How does a small helical protein grip a surface where greasy side chains sit right beside charged ones? That is the problem posed by the lichenan-specific phosphotransferase enzyme IIA component from Bacillota, where a helix bearing valines and methionine is flanked by glutamates at one end and basic residues at the other.

The target sequence: MEILSMEQIVMELVVNGGNARSKAMAAIKAAKGGDFELAKEKIKEANEALNKAHDFQTSLIQKEAAGESLEISLLMVHAQDHLMNAMTVRDLAKEMVSMYEEFRK

The starting minibinder, 74 residues long: SDERRERLREALEMLDEIIERFEGSDDPDHRTIVKLARELRSLIEEALEDGDDDEDYYDDLILGLILVRRRANQ

A model of the two together, with the target as the first chain:
């Protein structure tokens, strides 16, 4: 598969951003329950989803830089919002997992 | 919720139909549709196996279905 459509990029951003946010929240829940191995695994999964979404965002930027005319839609704005929110939640979840681990002594 | 989980199961059926319709084609657009449908199907299966309902994530997966179906229907 070598052709990337706008629909593909939007879909990948939304579902991978959503997955990352879901995994980050699950990491907090696991750490709250004392399962730090699971919490760290969930953060790793969130990172993997965000990396995939970033690759698709990069491909979009490269298409625009190469001179393709890109239309901005509400779906694209929503997808970008989802991605940014997921990144913030992932970053905070990492800090919260660390805090739970530090306090568990 | 049970309602959202049932909609995800319906989504799996719709994705299976899309995959079956296009999987034998050499058309690059059809191959892209199959790739997207299979990826989304895998994510939905994983979400259904998870015992912890994430309603916001389920909504994201349904939006993904809408986009894949739009692509498939031209």
């Amino acid at each position: 598969m070598e052709i990337l459509s706008m629909e593909q990029i939007v879909m990948e951003l939304v579902v991978n951003g959503g997955n990352a946010r879901s995994k980050a929240m699950a990491a907090i829940k696991a750490a709250k329950g004392g399962d730090f191995e699971l919490a760290k695994e969930k953060i790793k999964e969130a990172n993997e989803a965000l990396n995939k979404a970033h690759d698709f965002q990069t491909s979009l930027i490269q298409k625009e830089a190469a001179g393709e005319s890109l239309e901005i839609s509400l779906l694209m704005v929503h997808a970008q919002d989802h991605l940014m929110n997921a990144m913030t939640v992932r970053d905070l979840a990492k800090e919260m997992v660390s805090m739970y681990e530090e306090f568990r002594k | 919720s049970d309602e959202r989980r049932e909609r995800l199961r319906e989504a799996l059926e719709m994705l299976d139909e899309i995959i079956e319709r296009f999987e034998g084609s050499d058309d690059p657009d059809h191959r892209t549709i199959v790739k997207l449908a299979r990826e989304l199907r895998s994510l939905i299966e994983e979400a259904l196996e998870d015992g912890d309902d994430d309603e916001d994530y389920y909504d994201d997966l349904i939006l993904g279905l809408i986009l894949v179906r739009r692509r498939a229907n031209q």

Nothing here is measured in a lab: all structures and outcomes are computed predictions. The binder meets the target with its second and third helices and the loop between them. Mutations are always in the binder, and their contact partners are in the target. Each variant is compared with the parent sequence, the best design so far.

E39Q/Y57F alters a helix 2 glutamate that pairs with target K52 but sits near E12, and a helix 3 tyrosine that lies against G18, N19 and S22, hydrogen-bonding to N19. If tested, it should come out far behind the parent sequence. No reliable binding pose emerges. Losing the tyrosine hydroxyl or the salt bridge could be responsible.

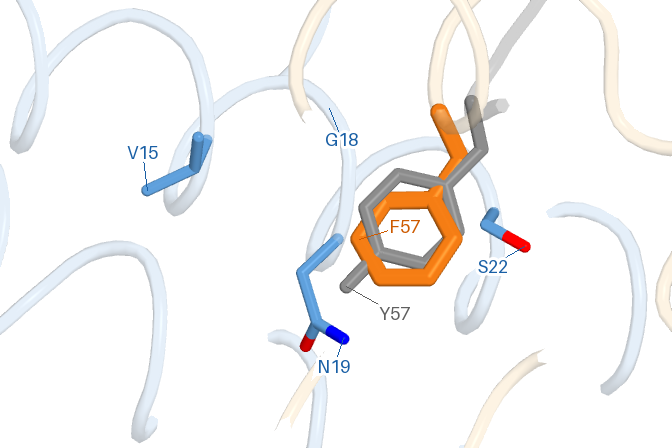
Y57F overlaid on the parent's pose, with the old side chain gray, the new one orange, and target V15, G18, N19 and S22 blue. In every panel, a dashed line is a polar contact in that particular model; the text follows the consensus of the predictions, so the two can differ.

D50E/D56E lengthens two acids: D50 in helix 2 has no steady partner, while D56 in helix 3 pairs with target R21. Set against the parent sequence, this variant is a stronger predicted binder, and both mutations carry forward. E50 reaches K23 and K42, despite nearby E45, and E56 keeps R21 while touching H82. Extra reach plausibly helps at either position.

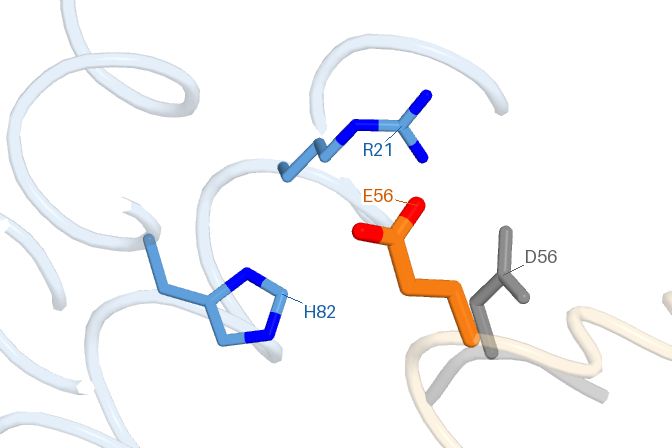
D56E beside target R21 and H82.

L63Q/R71H changes a helix 3 leucine resting on target V14 and L75, and an arginine that grazes the target's N-terminal stretch. Predicted binding resembles that of the parent sequence, which stays. Q63 only brushes V14 and H78, but H71 hydrogen-bonds to E7 and binder V68 meets M11, so gains may offset losses.

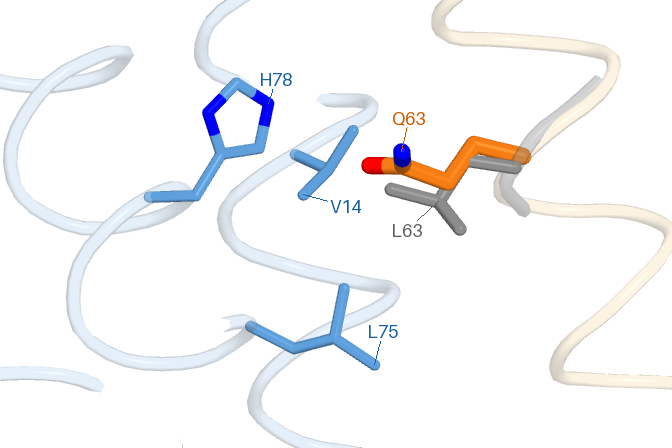
L63Q with target V14, L75 and H78.

D60Q/L67Y also changes helix 3, where D60 touches target V14 and hydrogen-bonds to H82, and L67 leans on M11. It is likely a large setback. The complex cannot be placed with confidence, perhaps because one or both larger side chains fit poorly.

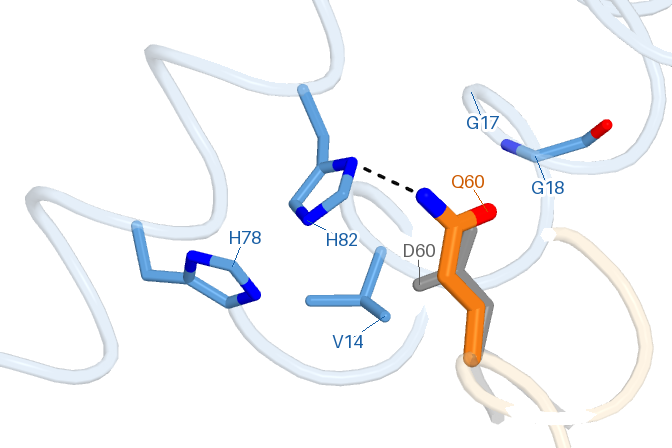
D60Q among target V14, H78 and H82.

Y57T/D60N shrinks the ring covering target G18 and N19 and neutralizes the acid facing H82. After these mutations, the binder is predicted to bind far more loosely. No convincing pose remains. Threonine cannot span the same surface as tyrosine, though the missing charge may matter too.

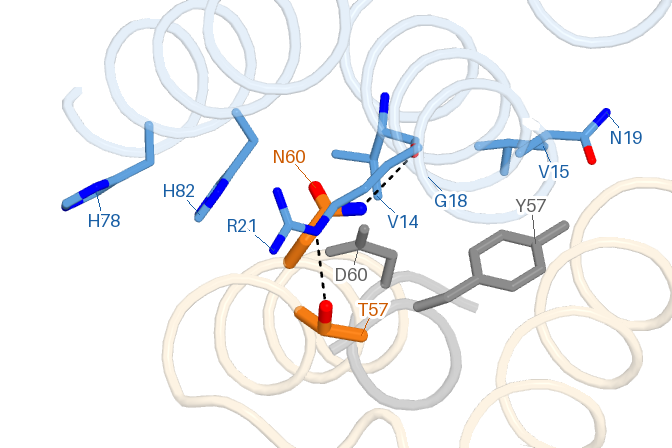
Y57T and D60N near target V14, G18, N19 and H82.

E56Q removes the charge from a residue that pairs with target R21 and touches H82. If tested, it should come out level with the parent sequence, so E56 stays. Glutamine lies against R21 and hydrogen-bonds to it, suggesting that a neutral polar contact can replace this salt bridge.

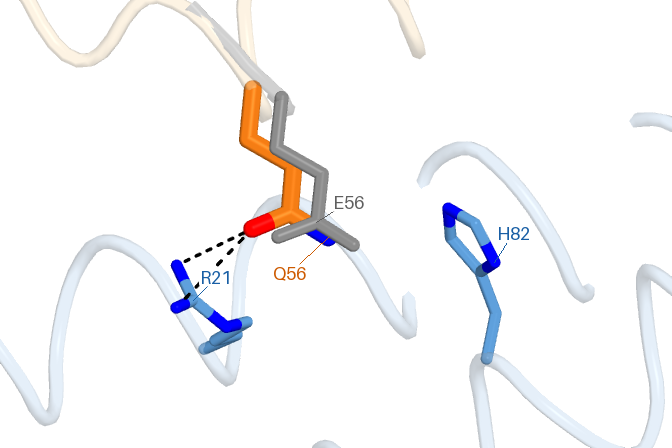
E56Q next to target R21 and H82.

Y57N/D60H replaces the hydrogen-bond partners of target N19 and H82. Set against the parent sequence, it is expected to be a much weaker binder. Its placement is uncertain; lost aromatic surface and a bulky ring replacing a small acid are both plausible causes.

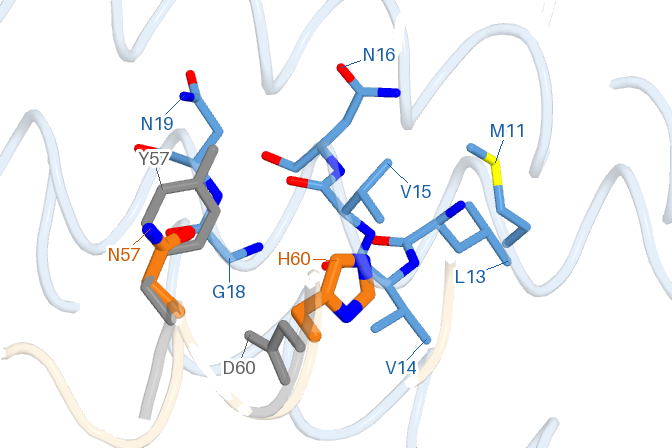
Y57N and D60H overlaid on the parent's pose, near target V14, V15, G18 and N19.

L43E/L63F swaps two leucines, one in helix 2 against target V15, the other against V14 and L75. Predicted binding trails far behind that of the parent sequence. There is no dependable pose to inspect. A charge against valine could be costly, but this pair cannot separate the two effects.

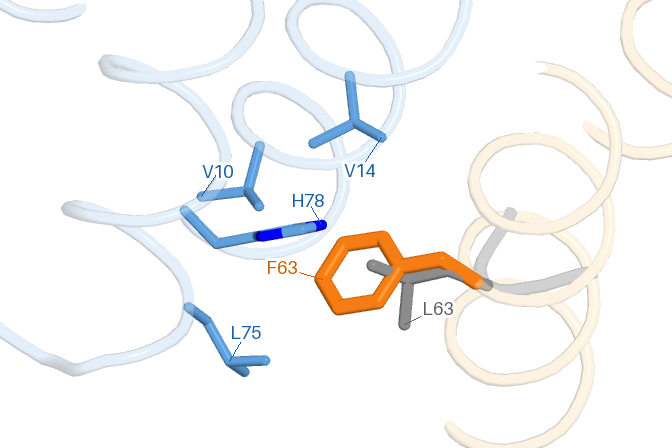
L63F with target V10, V14, L75 and H78.

E46D/G64L shortens the helix 2 acid paired with target K23 and enlarges a helix 3 glycine that skims M11 and V15. It is likely a major setback. No clear docking is found: aspartate may fall short of the lysine, or leucine may wedge the helices apart.

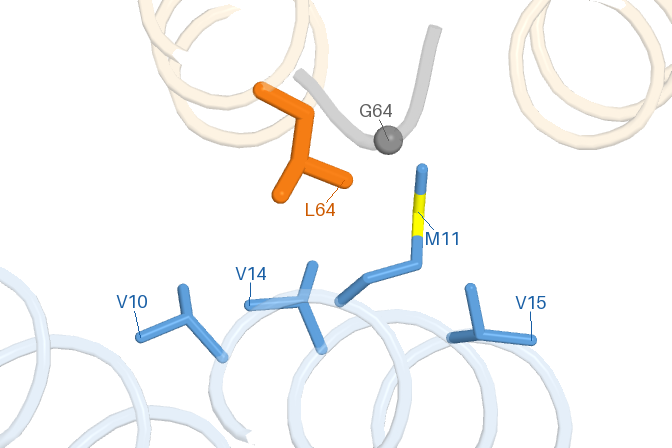
G64L facing target V10, M11, V14 and V15.

E50Y puts an aromatic ring in place of the acid bridging target K23 and K42. Afterward, the binder is expected to bind much more loosely. This mutation alone leaves no trustworthy pose, probably because tyrosine is bulky and cannot balance the lysines' charge.

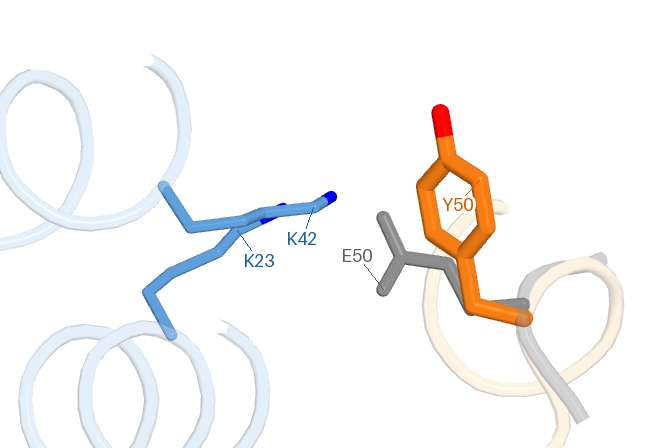
E50Y overlaid on the parent's pose, beside target K23 and K42.

E50D/D54N shortens that same acid and neutralizes a loop aspartate hydrogen-bonded to target S22. If tested, it should come out behind the parent sequence. D50 hardly reaches K23, and N54 only grazes S22. That fits a need for length at position 50, although the lost loop bond may contribute.

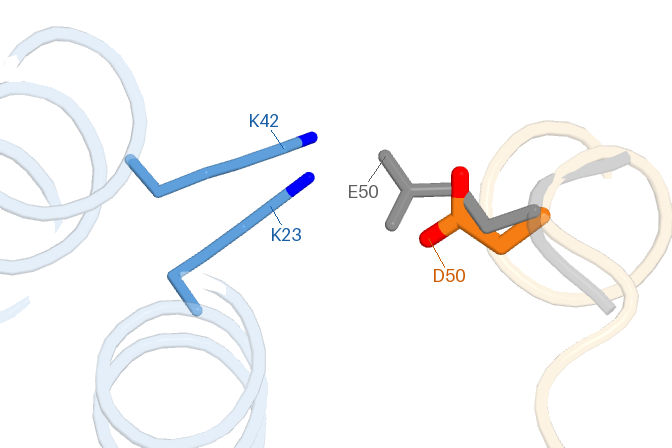
E50D with target K23 and K42.

P28Y/L67Y replaces a helix 2 proline lacking steady contacts and the leucine on target M11. Set against the parent sequence, it is a far weaker predicted binder. Y28 brushes E2 and I3, Y67 contacts E7 and M11, and binder K35 gains a salt bridge to E2. These contacts do not explain the drop.

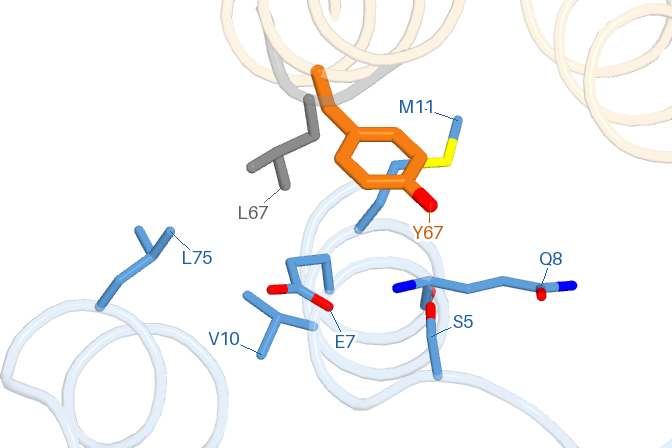
L67Y amid target E7, V10, M11 and L75.

D52N/L63F changes a loop acid paired with target K29 and the leucine on V14 and L75. Modelled binding surpasses that of the parent sequence, and both mutations are kept. N52 hydrogen-bonds to S22, while F63 adds V10 to the leucine's contacts. Fuller hydrophobic coverage or the new bond could explain the gain. Since phenylalanine is tolerated here, L43E becomes the likelier culprit in L43E/L63F.

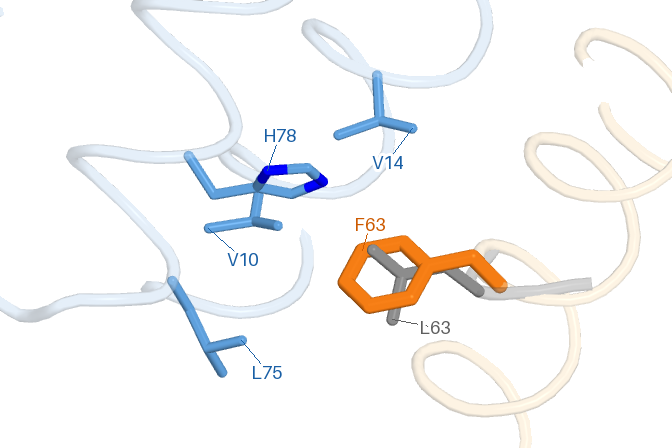
L63F against target V10, V14, L75 and H78.

D60L/L67K makes the partner of target H82 greasy and puts a charge where leucine now touches E7, V10 and M11. It is likely a severe setback. No credible pose results, possibly because each mutation reverses the chemistry of an existing contact.

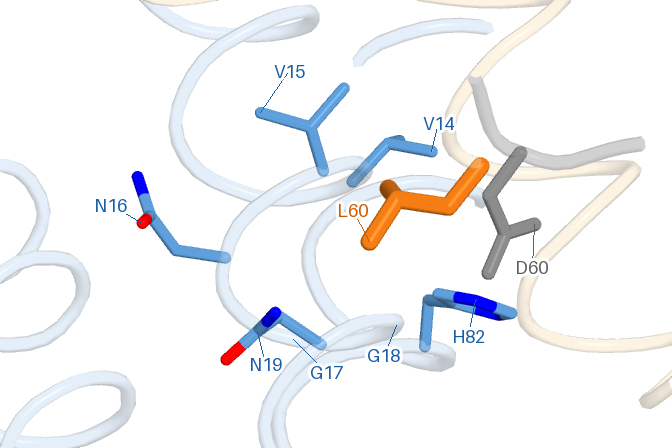
D60L overlaid on the parent's pose, near target V14, G18 and H82.

L36E/N52F replaces a helix 2 leucine lying on target Q8 and M11, and the asparagine bonded to S22. With these mutations, the binder is predicted to bind more loosely. E36 keeps both neighbors, but F52 scarcely meets S22, and binder D54 loses its bond there. New salt bridges to R21 and K29 apparently cannot make up for those lost bonds, or for an acid beside methionine.

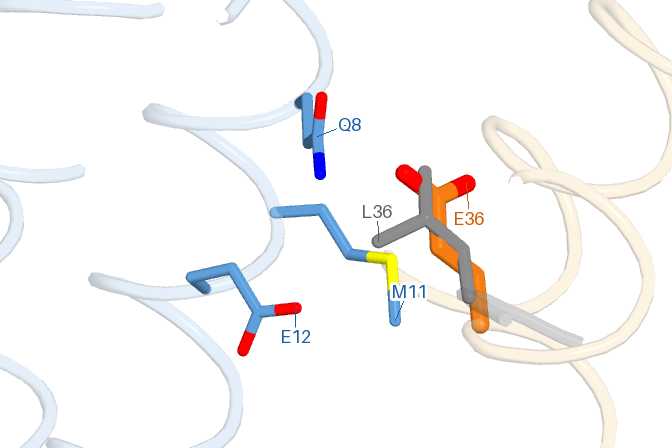
L36E beside target Q8, M11 and E12.

L36V trims the same leucine on target Q8 and M11. If tested, it should fall behind the parent sequence. Valine retains both contacts, while binder L67 loses touch with E7. The shorter side chain may fill the space less well, or favor the helix less.

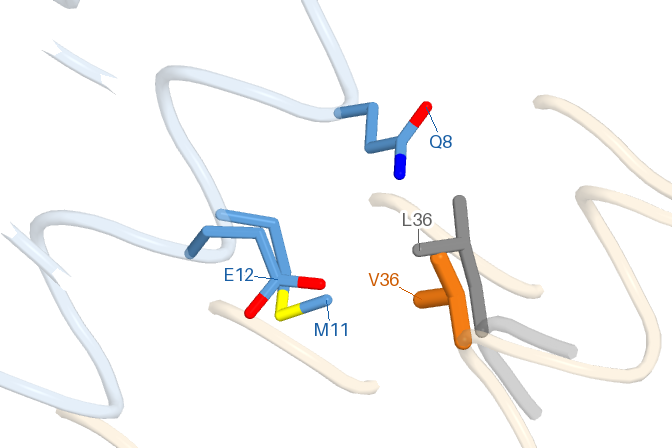
L36V beside target Q8, M11 and E12.

L36M offers target Q8 and M11 a longer, unbranched neighbor instead of leucine. Set against the parent sequence, it is predicted to be a stronger binder, and it is kept. Methionine holds both contacts and adds E7, so its reach and flexibility probably improve the fit.

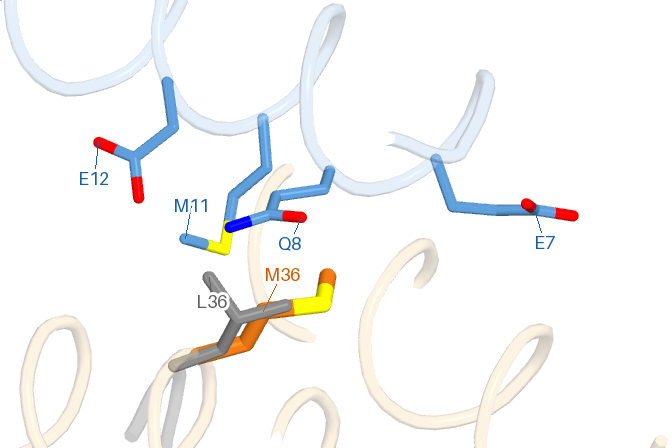
L36M beside target E7, Q8, M11 and E12.

The best design carries L36M/D50E/D52N/D56E/L63F, has a confidently modelled interface, and is predicted to bind far better than the start.

Its sequence: SDERRERLREALEMLDEIIERFEGSDDPDHRTIVKMARELRSLIEEALEEGNDDEEYYDDLIFGLILVRRRANQ

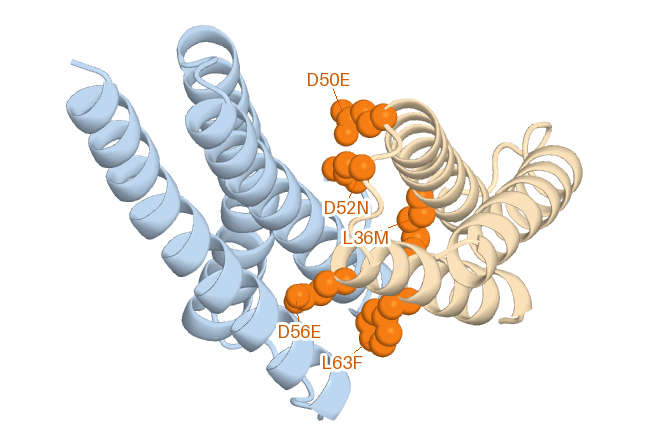
The final complex, with the target pale blue, the binder pale orange, and side chains that differ from the start as orange spheres.

The predictions favor hydrophobic side chains over the target's V10, M11, V14 and V15: methionine at binder position 36, leucines at 43 and 67, and phenylalanine at 63. Beside them, they favor keeping binder Y57 against N19 and D60 against H82. Every variant touching position 57, 60 or 67 fares much worse, though none changes one of them alone.

Toward the basic end, the preferred design has glutamates at 46 and 50 to reach the target's lysines, and small polar residues at 52 and 54 near S22. Position 56 accepts glutamate or glutamine. The clearest things to avoid are valine at 36 and tyrosine at 50; paired mutations also caution against bulk at 64 and charges facing the hydrophobic patch.